Biochemist: The target is an RNA polymerase sigma factor, Sigma-24, and the binder is a 66-residue minibinder.

Target sequence: MPTPVVAIDIRRDLVGLLPKLRRFAVTLTGDLTEADELVQSVCQRGIAKFHLWNNDGRLESWLYTMARHQWVDEARRHRLRSVTKGSALEQGELAAPDTHVNPVEASEAHRMVTSLPEGLASVFLLVDIEGHSYKQTADILGIPLSTVASRLSSARLHLAAQGHSRSPRRF

Starting design: MEEFKWVPQDKSAAFVMDAEGNIKAVRVLARTDEVALYRDKDGNILLGEIIAEDEDGTLALMAIPQ

This is the structural model for those sequences.
């Protein structure tokens, strides 16, 4: 029987999941800087809320669901800000210096997001790359099972047209 | 444990979790198979345990207490 030391395991387990969480976050945000910010916030929230995780599913699925919820909330705030559109006093003059997220080269996940119609990359990542079931994917993304199936078919078609005839697990 | 090898600047991105559980973006300077030297935002050079690495070379580190 494994020895689940909850406090120690959650932190190390979270760090071990950071690469997967990051690439999932990129499929949501479409932007590497926003994805890294989302990852940081989700990990902090996951540590604070791990006592609510009932261990009935995979920790990564729980974190992905948290990331999706948090991104929806953040996107709503950004949309309100975008409605005021380019208020220079609030965006350009008072912006803190760039938070240095090392300007990483575009990731494979980022390239996939930019090459696919909106909403397809996350389904393709979860199902074809990471092996989640359609049901798990629907639950994570908050979309109907039929939408998972149709988006996955569309993603596969788009990637095949671009010369990705097989969904190679490049990493 | 073998010698540290320089990490190219374009593959130096990493995340580190500190003892308080905070996640920070950092730059890795050098690594082995098991540990990395990273620079924090204040310029300090610190040691972290390599927990994971993605296909782009980005590392996930746990800070080793100094």
């Amino acid at each position: 029987m494994p020895t689940p030391v909850v406090a120690i395991d959650i932190r190390r387990d979270l760090v071990g999941l950071l690469p997967k969480l990051r690439r999932f976050a990129v499929t949501l945000t479409g932007d590497l800087t926003e994805a890294d910010e989302l990852v940081q916030s989700v990990c902090q929230r996951g540590i604070a809320k791990f006592h609510l995780w009932n261990n009935d599913g995979r920790l990564e699925s729980w974190l992905y669901t948290m990331a999706r919820h948090q991104w929806v909330d953040e996107a709503r705030r950004h949309r309100l800000r975008s409605v005021t559109k380019g208020s220079a006093l609030e965006q350009g003059e008072l912006a803190a210096p760039d938070t240095h997220v090392n300007p990483v080269e575009a990731s494979e996940a980022h390239r996939m997001v930019t090459s696919l119609p909106e909403g397809l990359a996350s389904v393709f990542l979860l199902v074809d790359i990471e092996g989640h079931s359609y049901k798990q994917t629907a639950d994570i993304l908050g979309i109907p099972l039929s939408t998972v199936a149709s988006r996955l078919s569309s993603a596969r078609l788009h990637l095949a047209a671009q010369g990705h005839s097989r969904s190679p697990r490049r990493f | 444990m073998e010698e540290f090898k320089w990490v190219p600047q374009d593959k130096s991105a990493a995340f580190v979790m500190d003892a308080e559980g905070n996640i920070k973006a950092v730059r890795v300077l050098a690594r082995t198979d098991e540990v990395a030297l990273y620079r924090d935002k204040d310029g300090n050079i610190l040691l972290g345990e390599i927990i994971a690495e993605d296909e782009d070379g980005t590392l996930a580190l746990m800070a080793i207490p100094q």

Where is the site?

Structural biologist: It is mostly helical. The target's Val15, Leu18 and Pro19 form a nonpolar patch, with Arg11, Arg12, Arg22 and Arg23 nearby. All structures and binding outcomes here are computed, with no experimental test. Mutations are always in the binder, and the contact partners I name belong to the target.

Biochemist: Taking the starting design as the baseline, what about methionine in place of Phe15 and glutamate in place of Gly21?

Structural biologist: That variant is a better predicted binder and becomes the baseline. In strand 1, Phe15 lay against Arg22 and Asp36, whereas flexible Met15 reaches Leu18, Pro19 and Arg22. In strand 2, Glu21 rests against Arg11 and Ile47 and forms a salt bridge with Arg11, which glycine only grazed. Either mutation could outweigh the loss of the binder's Glu55 bridge to Arg23.

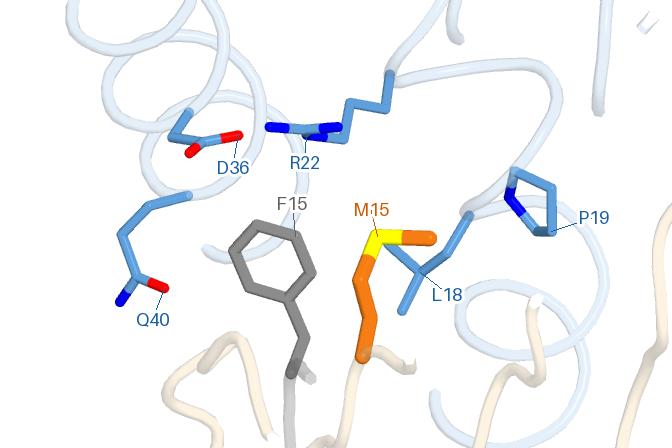
Methionine (orange) in place of Phe15 (gray), with target Leu18, Pro19, Arg22 and Asp36 (blue). Here and below, any dashes link polar atoms that lie close in one sampled model; the text goes by what most predictions agree on, which may be fewer bonds.

Biochemist: Lysine in place of Arg27 and glutamine in place of Asp56?

Structural biologist: It is a comparable predicted binder, so the baseline stands. Position 27, in strand 2, loses its salt bridge to Glu105, while loop residue 56, previously without a stable partner, now meets Glu105. The changes may cancel, or both may matter little.

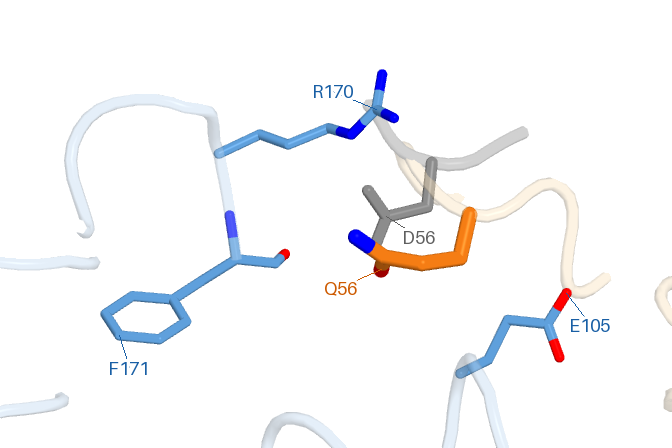
Glutamine in place of Asp56, with target Glu105.

Biochemist: Arginine in place of Ile23 and isoleucine in place of Ala60?

Structural biologist: This is a much poorer predicted binder, with no reliable placement on the target. Ile23, in strand 2, sat against Leu18 and Cys43, and Ala60, in strand 5, against Val15 and Pro19. Charge or extra bulk probably suits these nonpolar spots badly.

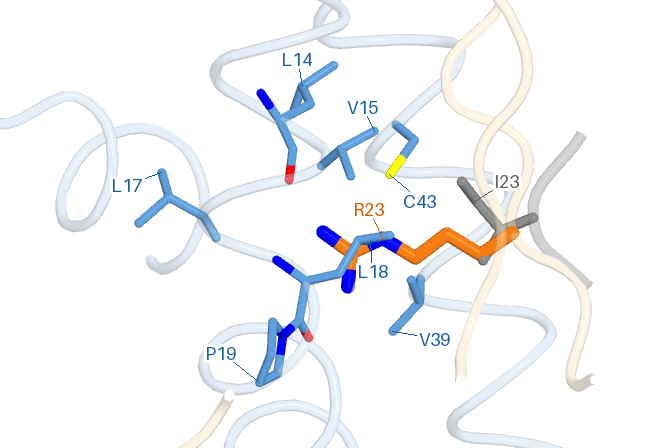
Arginine in place of Ile23, overlaid on the baseline pose, with target Leu18 and Cys43.

Biochemist: Arginine in place of Glu21, tyrosine in place of Arg27 and phenylalanine in place of Ile51?

Structural biologist: Again a much poorer predicted binder, and its position is uncertain. Arginine at 21 would put like charges together at target Arg11. Tyrosine cannot keep the Glu105 salt bridge, and phenylalanine may crowd Arg12 and Val15, where Ile51 of strand 4 fitted.

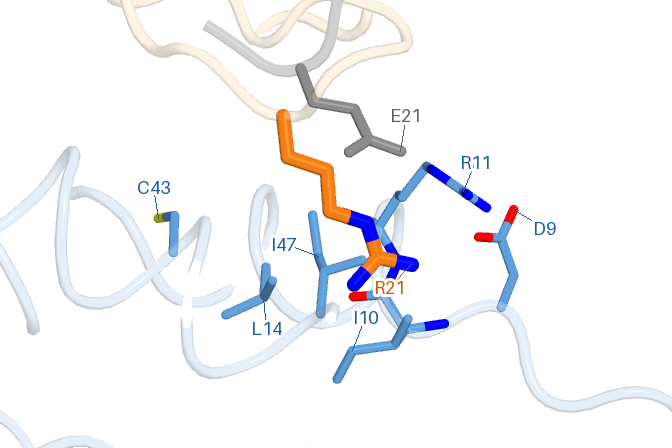
Arginine in place of Glu21, overlaid on the baseline pose, with target Arg11 and Ile47.

Biochemist: Aspartate in place of Glu55 and tyrosine in place of Leu61?

Structural biologist: The result is a far poorer predicted binder. Loop residue 55 has little contact either way. In strand 5, Leu61 only brushed Val15, but tyrosine lies against Leu18 and Pro19. The binder shifts, separating its Met15 from Leu18, Ile51 from Arg12 and Ala60 from Val15, so new contacts apparently cost established ones.

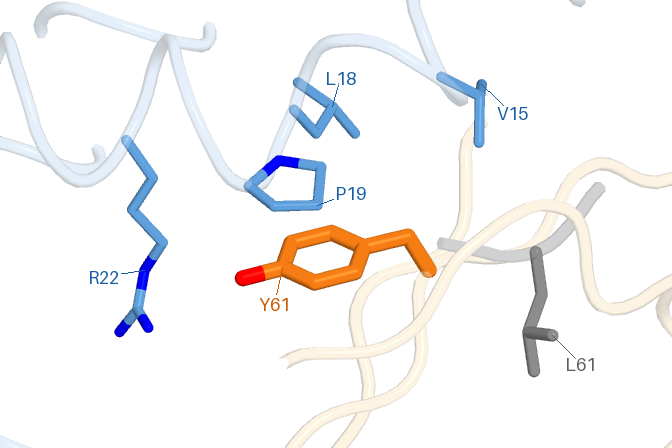
Tyrosine in place of Leu61, with target Val15, Leu18 and Pro19.

Biochemist: Leucine in place of Met15 and arginine in place of Glu49?

Structural biologist: Together they give a much poorer predicted binder. Leucine keeps Leu18 and Arg22 but misses Pro19. Glu49, in strand 4, formed a salt bridge with Arg12, which arginine scarcely meets and may repel.

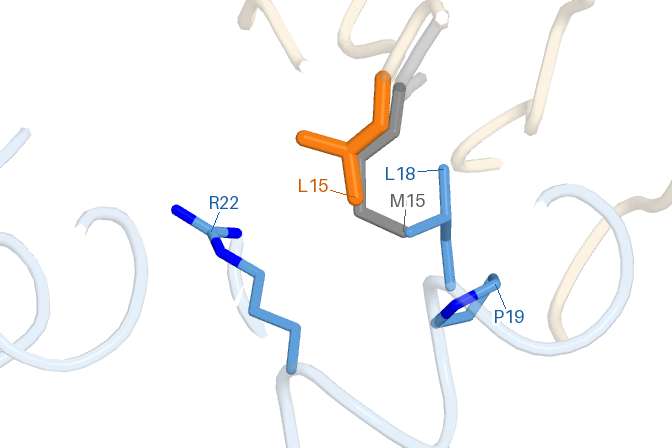
Leucine in place of Met15, with target Leu18, Pro19 and Arg22.

Biochemist: Phenylalanine in place of Met15 and threonine in place of Ile23?

Structural biologist: That is a far poorer predicted binder, without a dependable pose. Both original residues touched Leu18. Threonine offers less nonpolar surface there, and the rigid ring may follow the patch less well than methionine, although the starting design accommodated it.

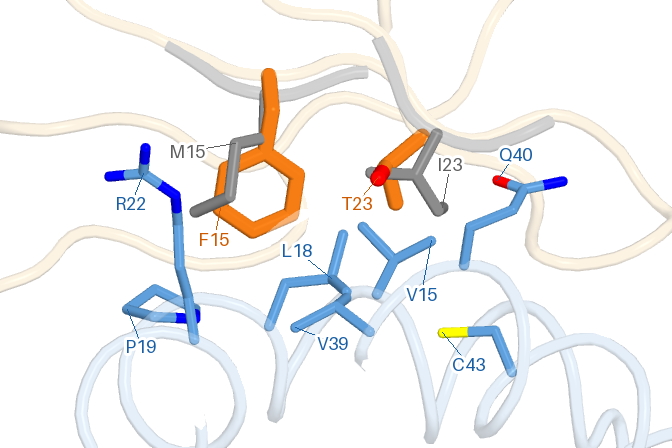
Threonine in place of Ile23 and phenylalanine in place of Met15, overlaid on the baseline pose, with target Leu18, Pro19 and Cys43.

Biochemist: Glycine in place of Glu21, serine in place of Ala52 and leucine in place of Met62?

Structural biologist: This variant is a poorer predicted binder. Glycine forfeits the bridge to target Arg11. In strand 5, Leu62 keeps Val15 but loses methionine's reach to Arg11 and Arg12. Ser52, in strand 4, adds a hydrogen bond to the Gly16 backbone, and the binder's Met17 gains Cys43, but these seem insufficient compensation.

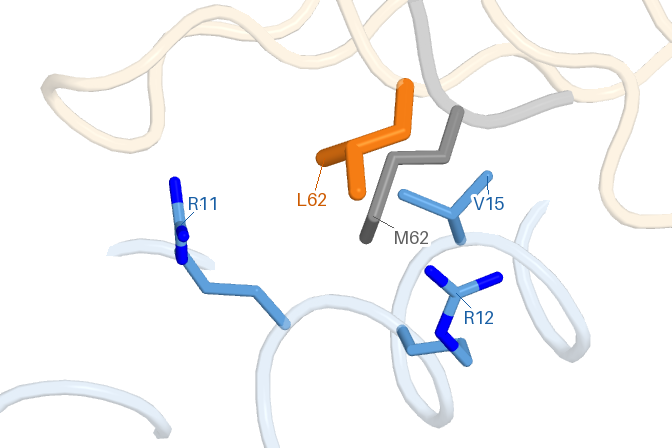
Leucine in place of Met62, with target Arg11, Arg12 and Val15.

Biochemist: Glutamine in place of Glu21, tyrosine in place of Glu49 and isoleucine in place of Leu61?

Structural biologist: It is a much poorer predicted binder, with no clear docking arrangement. Position 61 had little contact, so the likelier cause is removing the acids paired with target Arg11 and Arg12.

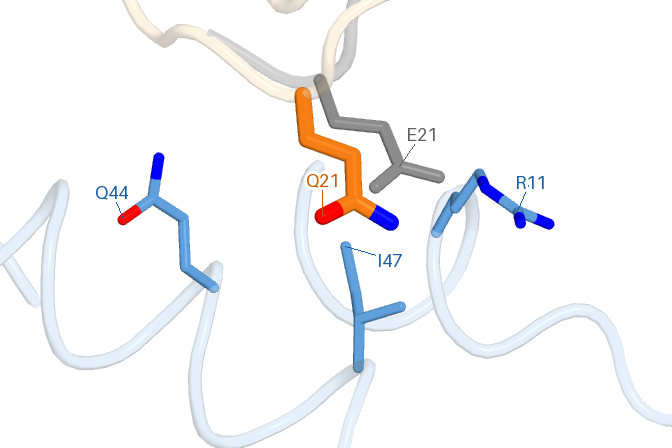
Glutamine in place of Glu21, overlaid on the baseline pose, with target Arg11 and Ile47.

Biochemist: Arginine in place of Met17, histidine in place of Arg27 and valine in place of Ala52?

Structural biologist: These make a far poorer predicted binder that cannot be placed reliably. Met17, in strand 1, lay against target Arg11 and Val15, an awkward setting for positive charge. Valine may crowd Gly16, which alanine touched, and histidine probably gives up the Glu105 bridge.

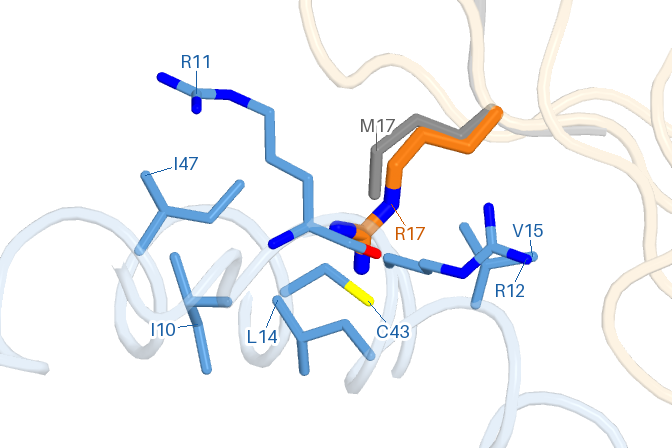
Arginine in place of Met17, overlaid on the baseline pose, with target Arg11 and Val15.

Biochemist: Aspartate in place of Glu21, isoleucine in place of Arg27 and phenylalanine in place of Leu61?

Structural biologist: As a predicted binder it is about equal, and the baseline stays. Aspartate preserves the Arg11 bridge and Ile47 contact, suggesting that charge matters more than length. Phe61 only skims Val15, as leucine did. The Glu105 bridge disappears, so it looks dispensable.

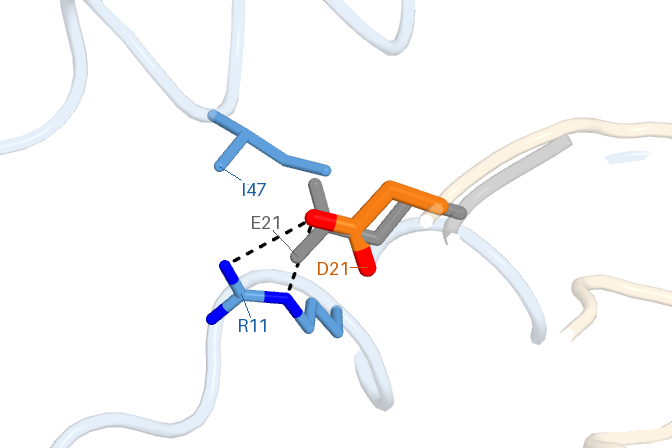
Aspartate in place of Glu21, with target Arg11 and Ile47.

Biochemist: Histidine in place of Asn22, glycine in place of Glu49 and tyrosine in place of Leu61?

Structural biologist: This one is a much poorer predicted binder, and its pose is unresolved. Asn22, in strand 2, hydrogen-bonded to Gln40, and Glu49 paired with Arg12. Losing either could matter, as could Tyr61, which accompanied the earlier shift.

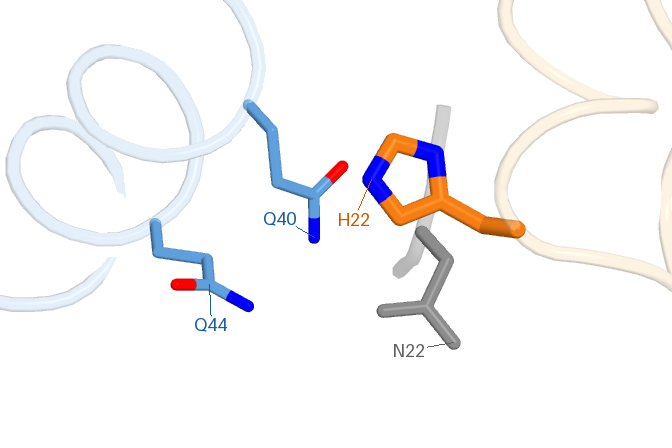
Histidine in place of Asn22, overlaid on the baseline pose, with target Gln40 and Gln44.

Biochemist: Lysine in place of Leu46, glycine in place of Asp54 and glycine in place of Ala60?

Structural biologist: The combination is a better predicted binder, and all three carry into the new baseline. Position 46, in strand 4, has no lasting contact either way. Gly54, on the same strand, loosens contact with Pro19, as Gly60 does with Val15 and Pro19. Meanwhile the binder's Met15 gains Asp36 and Val39, and its Ala25 gains Asp36. Smaller residues may let the strands settle more favorably, though no mutation is isolated.

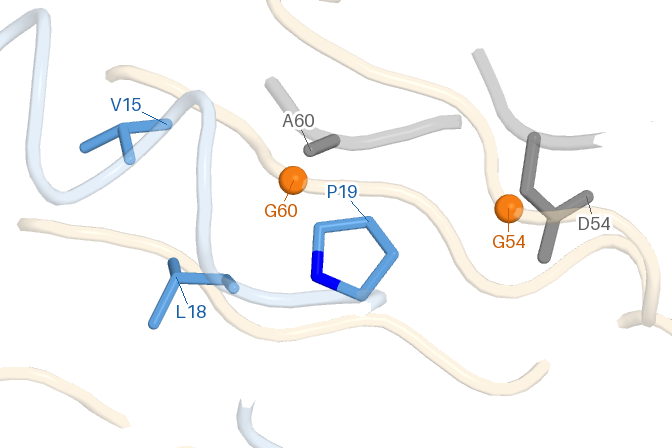
Glycines in place of Ala60 and Asp54, with target Val15, Leu18 and Pro19.

Biochemist: Valine in place of Ala52, arginine in place of Gly54 and valine in place of Asp56?

Structural biologist: That gives a far poorer predicted binder, with no trustworthy pose. Ala52 fitted against Gly16 and Pro19, and Gly54 grazed Pro19, so larger residues may obstruct the approach. Asp56 only lightly touched Arg22 and Ser107.

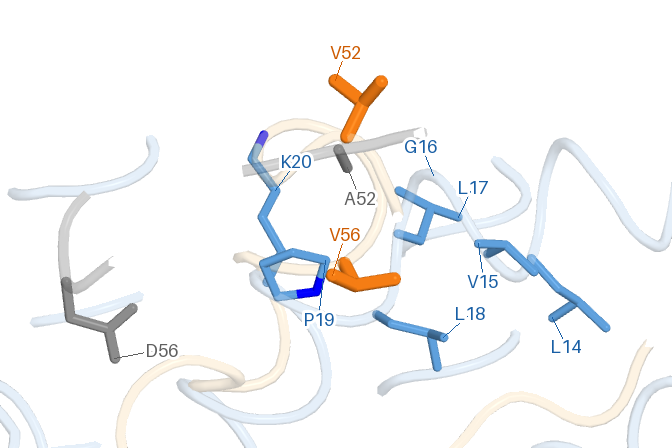
Valines in place of Ala52 and Asp56, overlaid on the baseline pose, with target Gly16 and Pro19.

Biochemist: Glutamate in place of Lys11, glycine in place of Glu21 and asparagine in place of Gly60?

Structural biologist: It is a much poorer predicted binder, of uncertain orientation. The binder's loop residue Lys11 had no stable partner. Glycine removes the bridge to target Arg11, and asparagine would bring polar bulk toward Val15, Leu18 and Pro19.

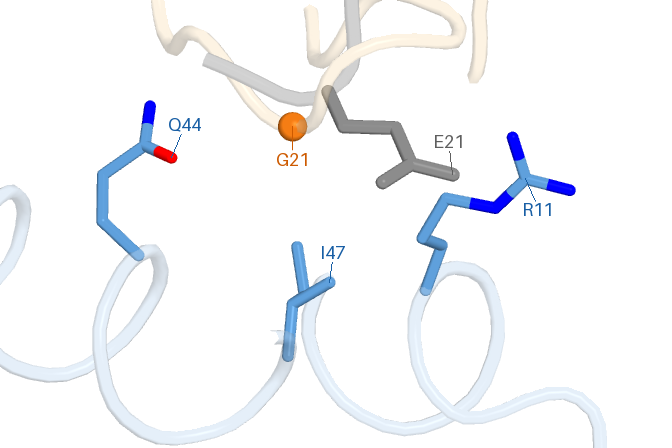
Glycine in place of Glu21, with target Arg11 and Ile47.

Biochemist: Tyrosine in place of Asn22 and tyrosine in place of Ile23?

Structural biologist: The pair makes a far poorer predicted binder, lacking a credible pose. Asn22 only brushes Gln44 in this baseline, but Ile23 nestles among Leu18, Gln40 and Cys43, where a ring may not fit.

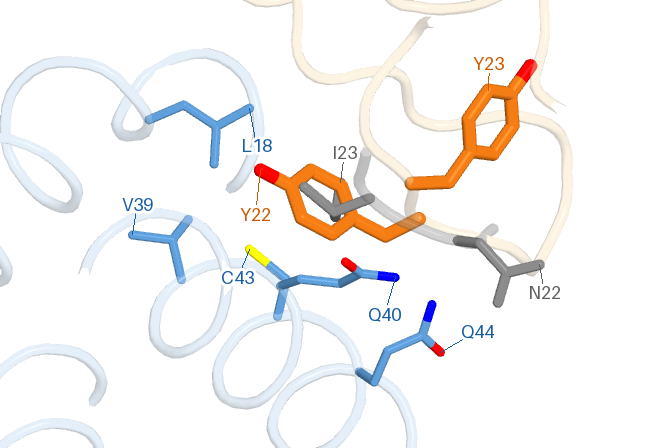
Tyrosines in place of Asn22 and Ile23, with target Leu18, Gln40, Cys43 and Gln44.

Biochemist: Lysine in place of Glu3, arginine in place of Lys11 and glutamate in place of Ala19?

Structural biologist: This is a similar predicted binder, and it is not adopted. These loop positions have no persistent contact before or after. The binder's Glu21 loses Ile47, apparently at little cost.

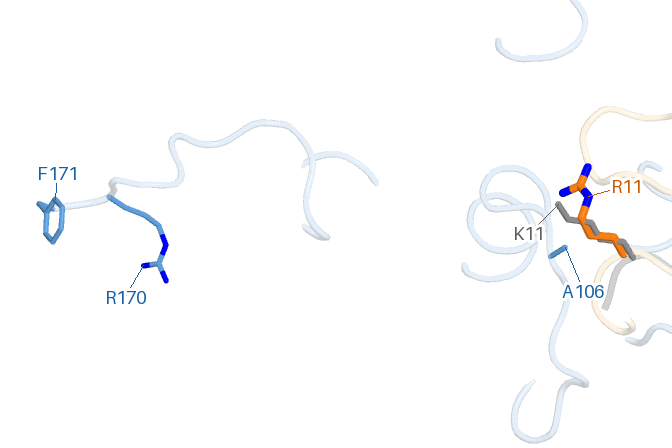
Arginine in place of the binder's Lys11, with target Ala106, Arg170 and Phe171.

Biochemist: Arginine in place of Lys11 and alanine in place of Val28?

Structural biologist: It is an essentially unchanged predicted binder, so the baseline holds. Neither the loop position nor residue 28, in strand 2, engages the target steadily, and Glu21 again loses Ile47.

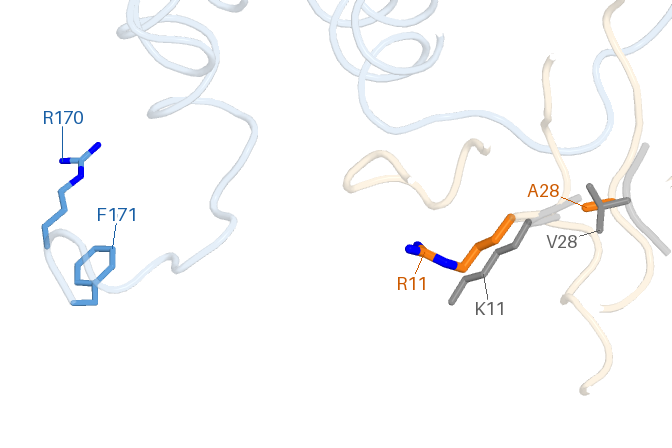
Arginine in place of the binder's Lys11 and alanine in place of Val28, with target Arg170 and Phe171.

Biochemist: Which design is best overall?

Structural biologist: The one carrying Met15, Glu21, Lys46, Gly54 and Gly60. It is a far better predicted binder than the start, with a confidently modeled interface.

Final design: MEEFKWVPQDKSAAMVMDAEENIKAVRVLARTDEVALYRDKDGNIKLGEIIAEGEDGTLGLMAIPQ

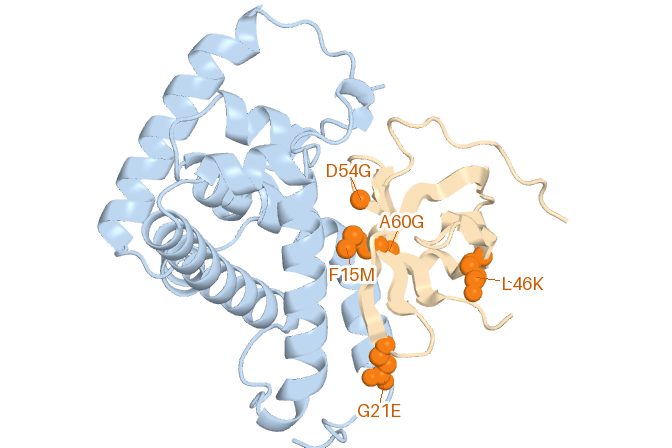
The final complex, with the target pale blue, the binder pale orange and side chains differing from the start as orange spheres.

Biochemist: What does this target want from a binder?

Structural biologist: The predictions favor nonpolar side chains over its central patch: the binder's Met15 and Ile23 at Leu18, and its Met17, Ile51 and Met62 at Val15. They favor acids at binder positions 21 and 49, facing target Arg11 and Arg12, and small residues at 52, 54 and 60, near Pro19. The binder's Thr58 and Glu55 add polar links to Arg22 and Arg23, while Arg27 appears replaceable.

Mutations came in groups, so individual roles remain inferences. Still, the predictions argue against positive charge facing the target's arginines, replacing Ile23 with polar or aromatic residues, tyrosine at 61, and bulk where the binder's strands pass close to Gly16 and Pro19.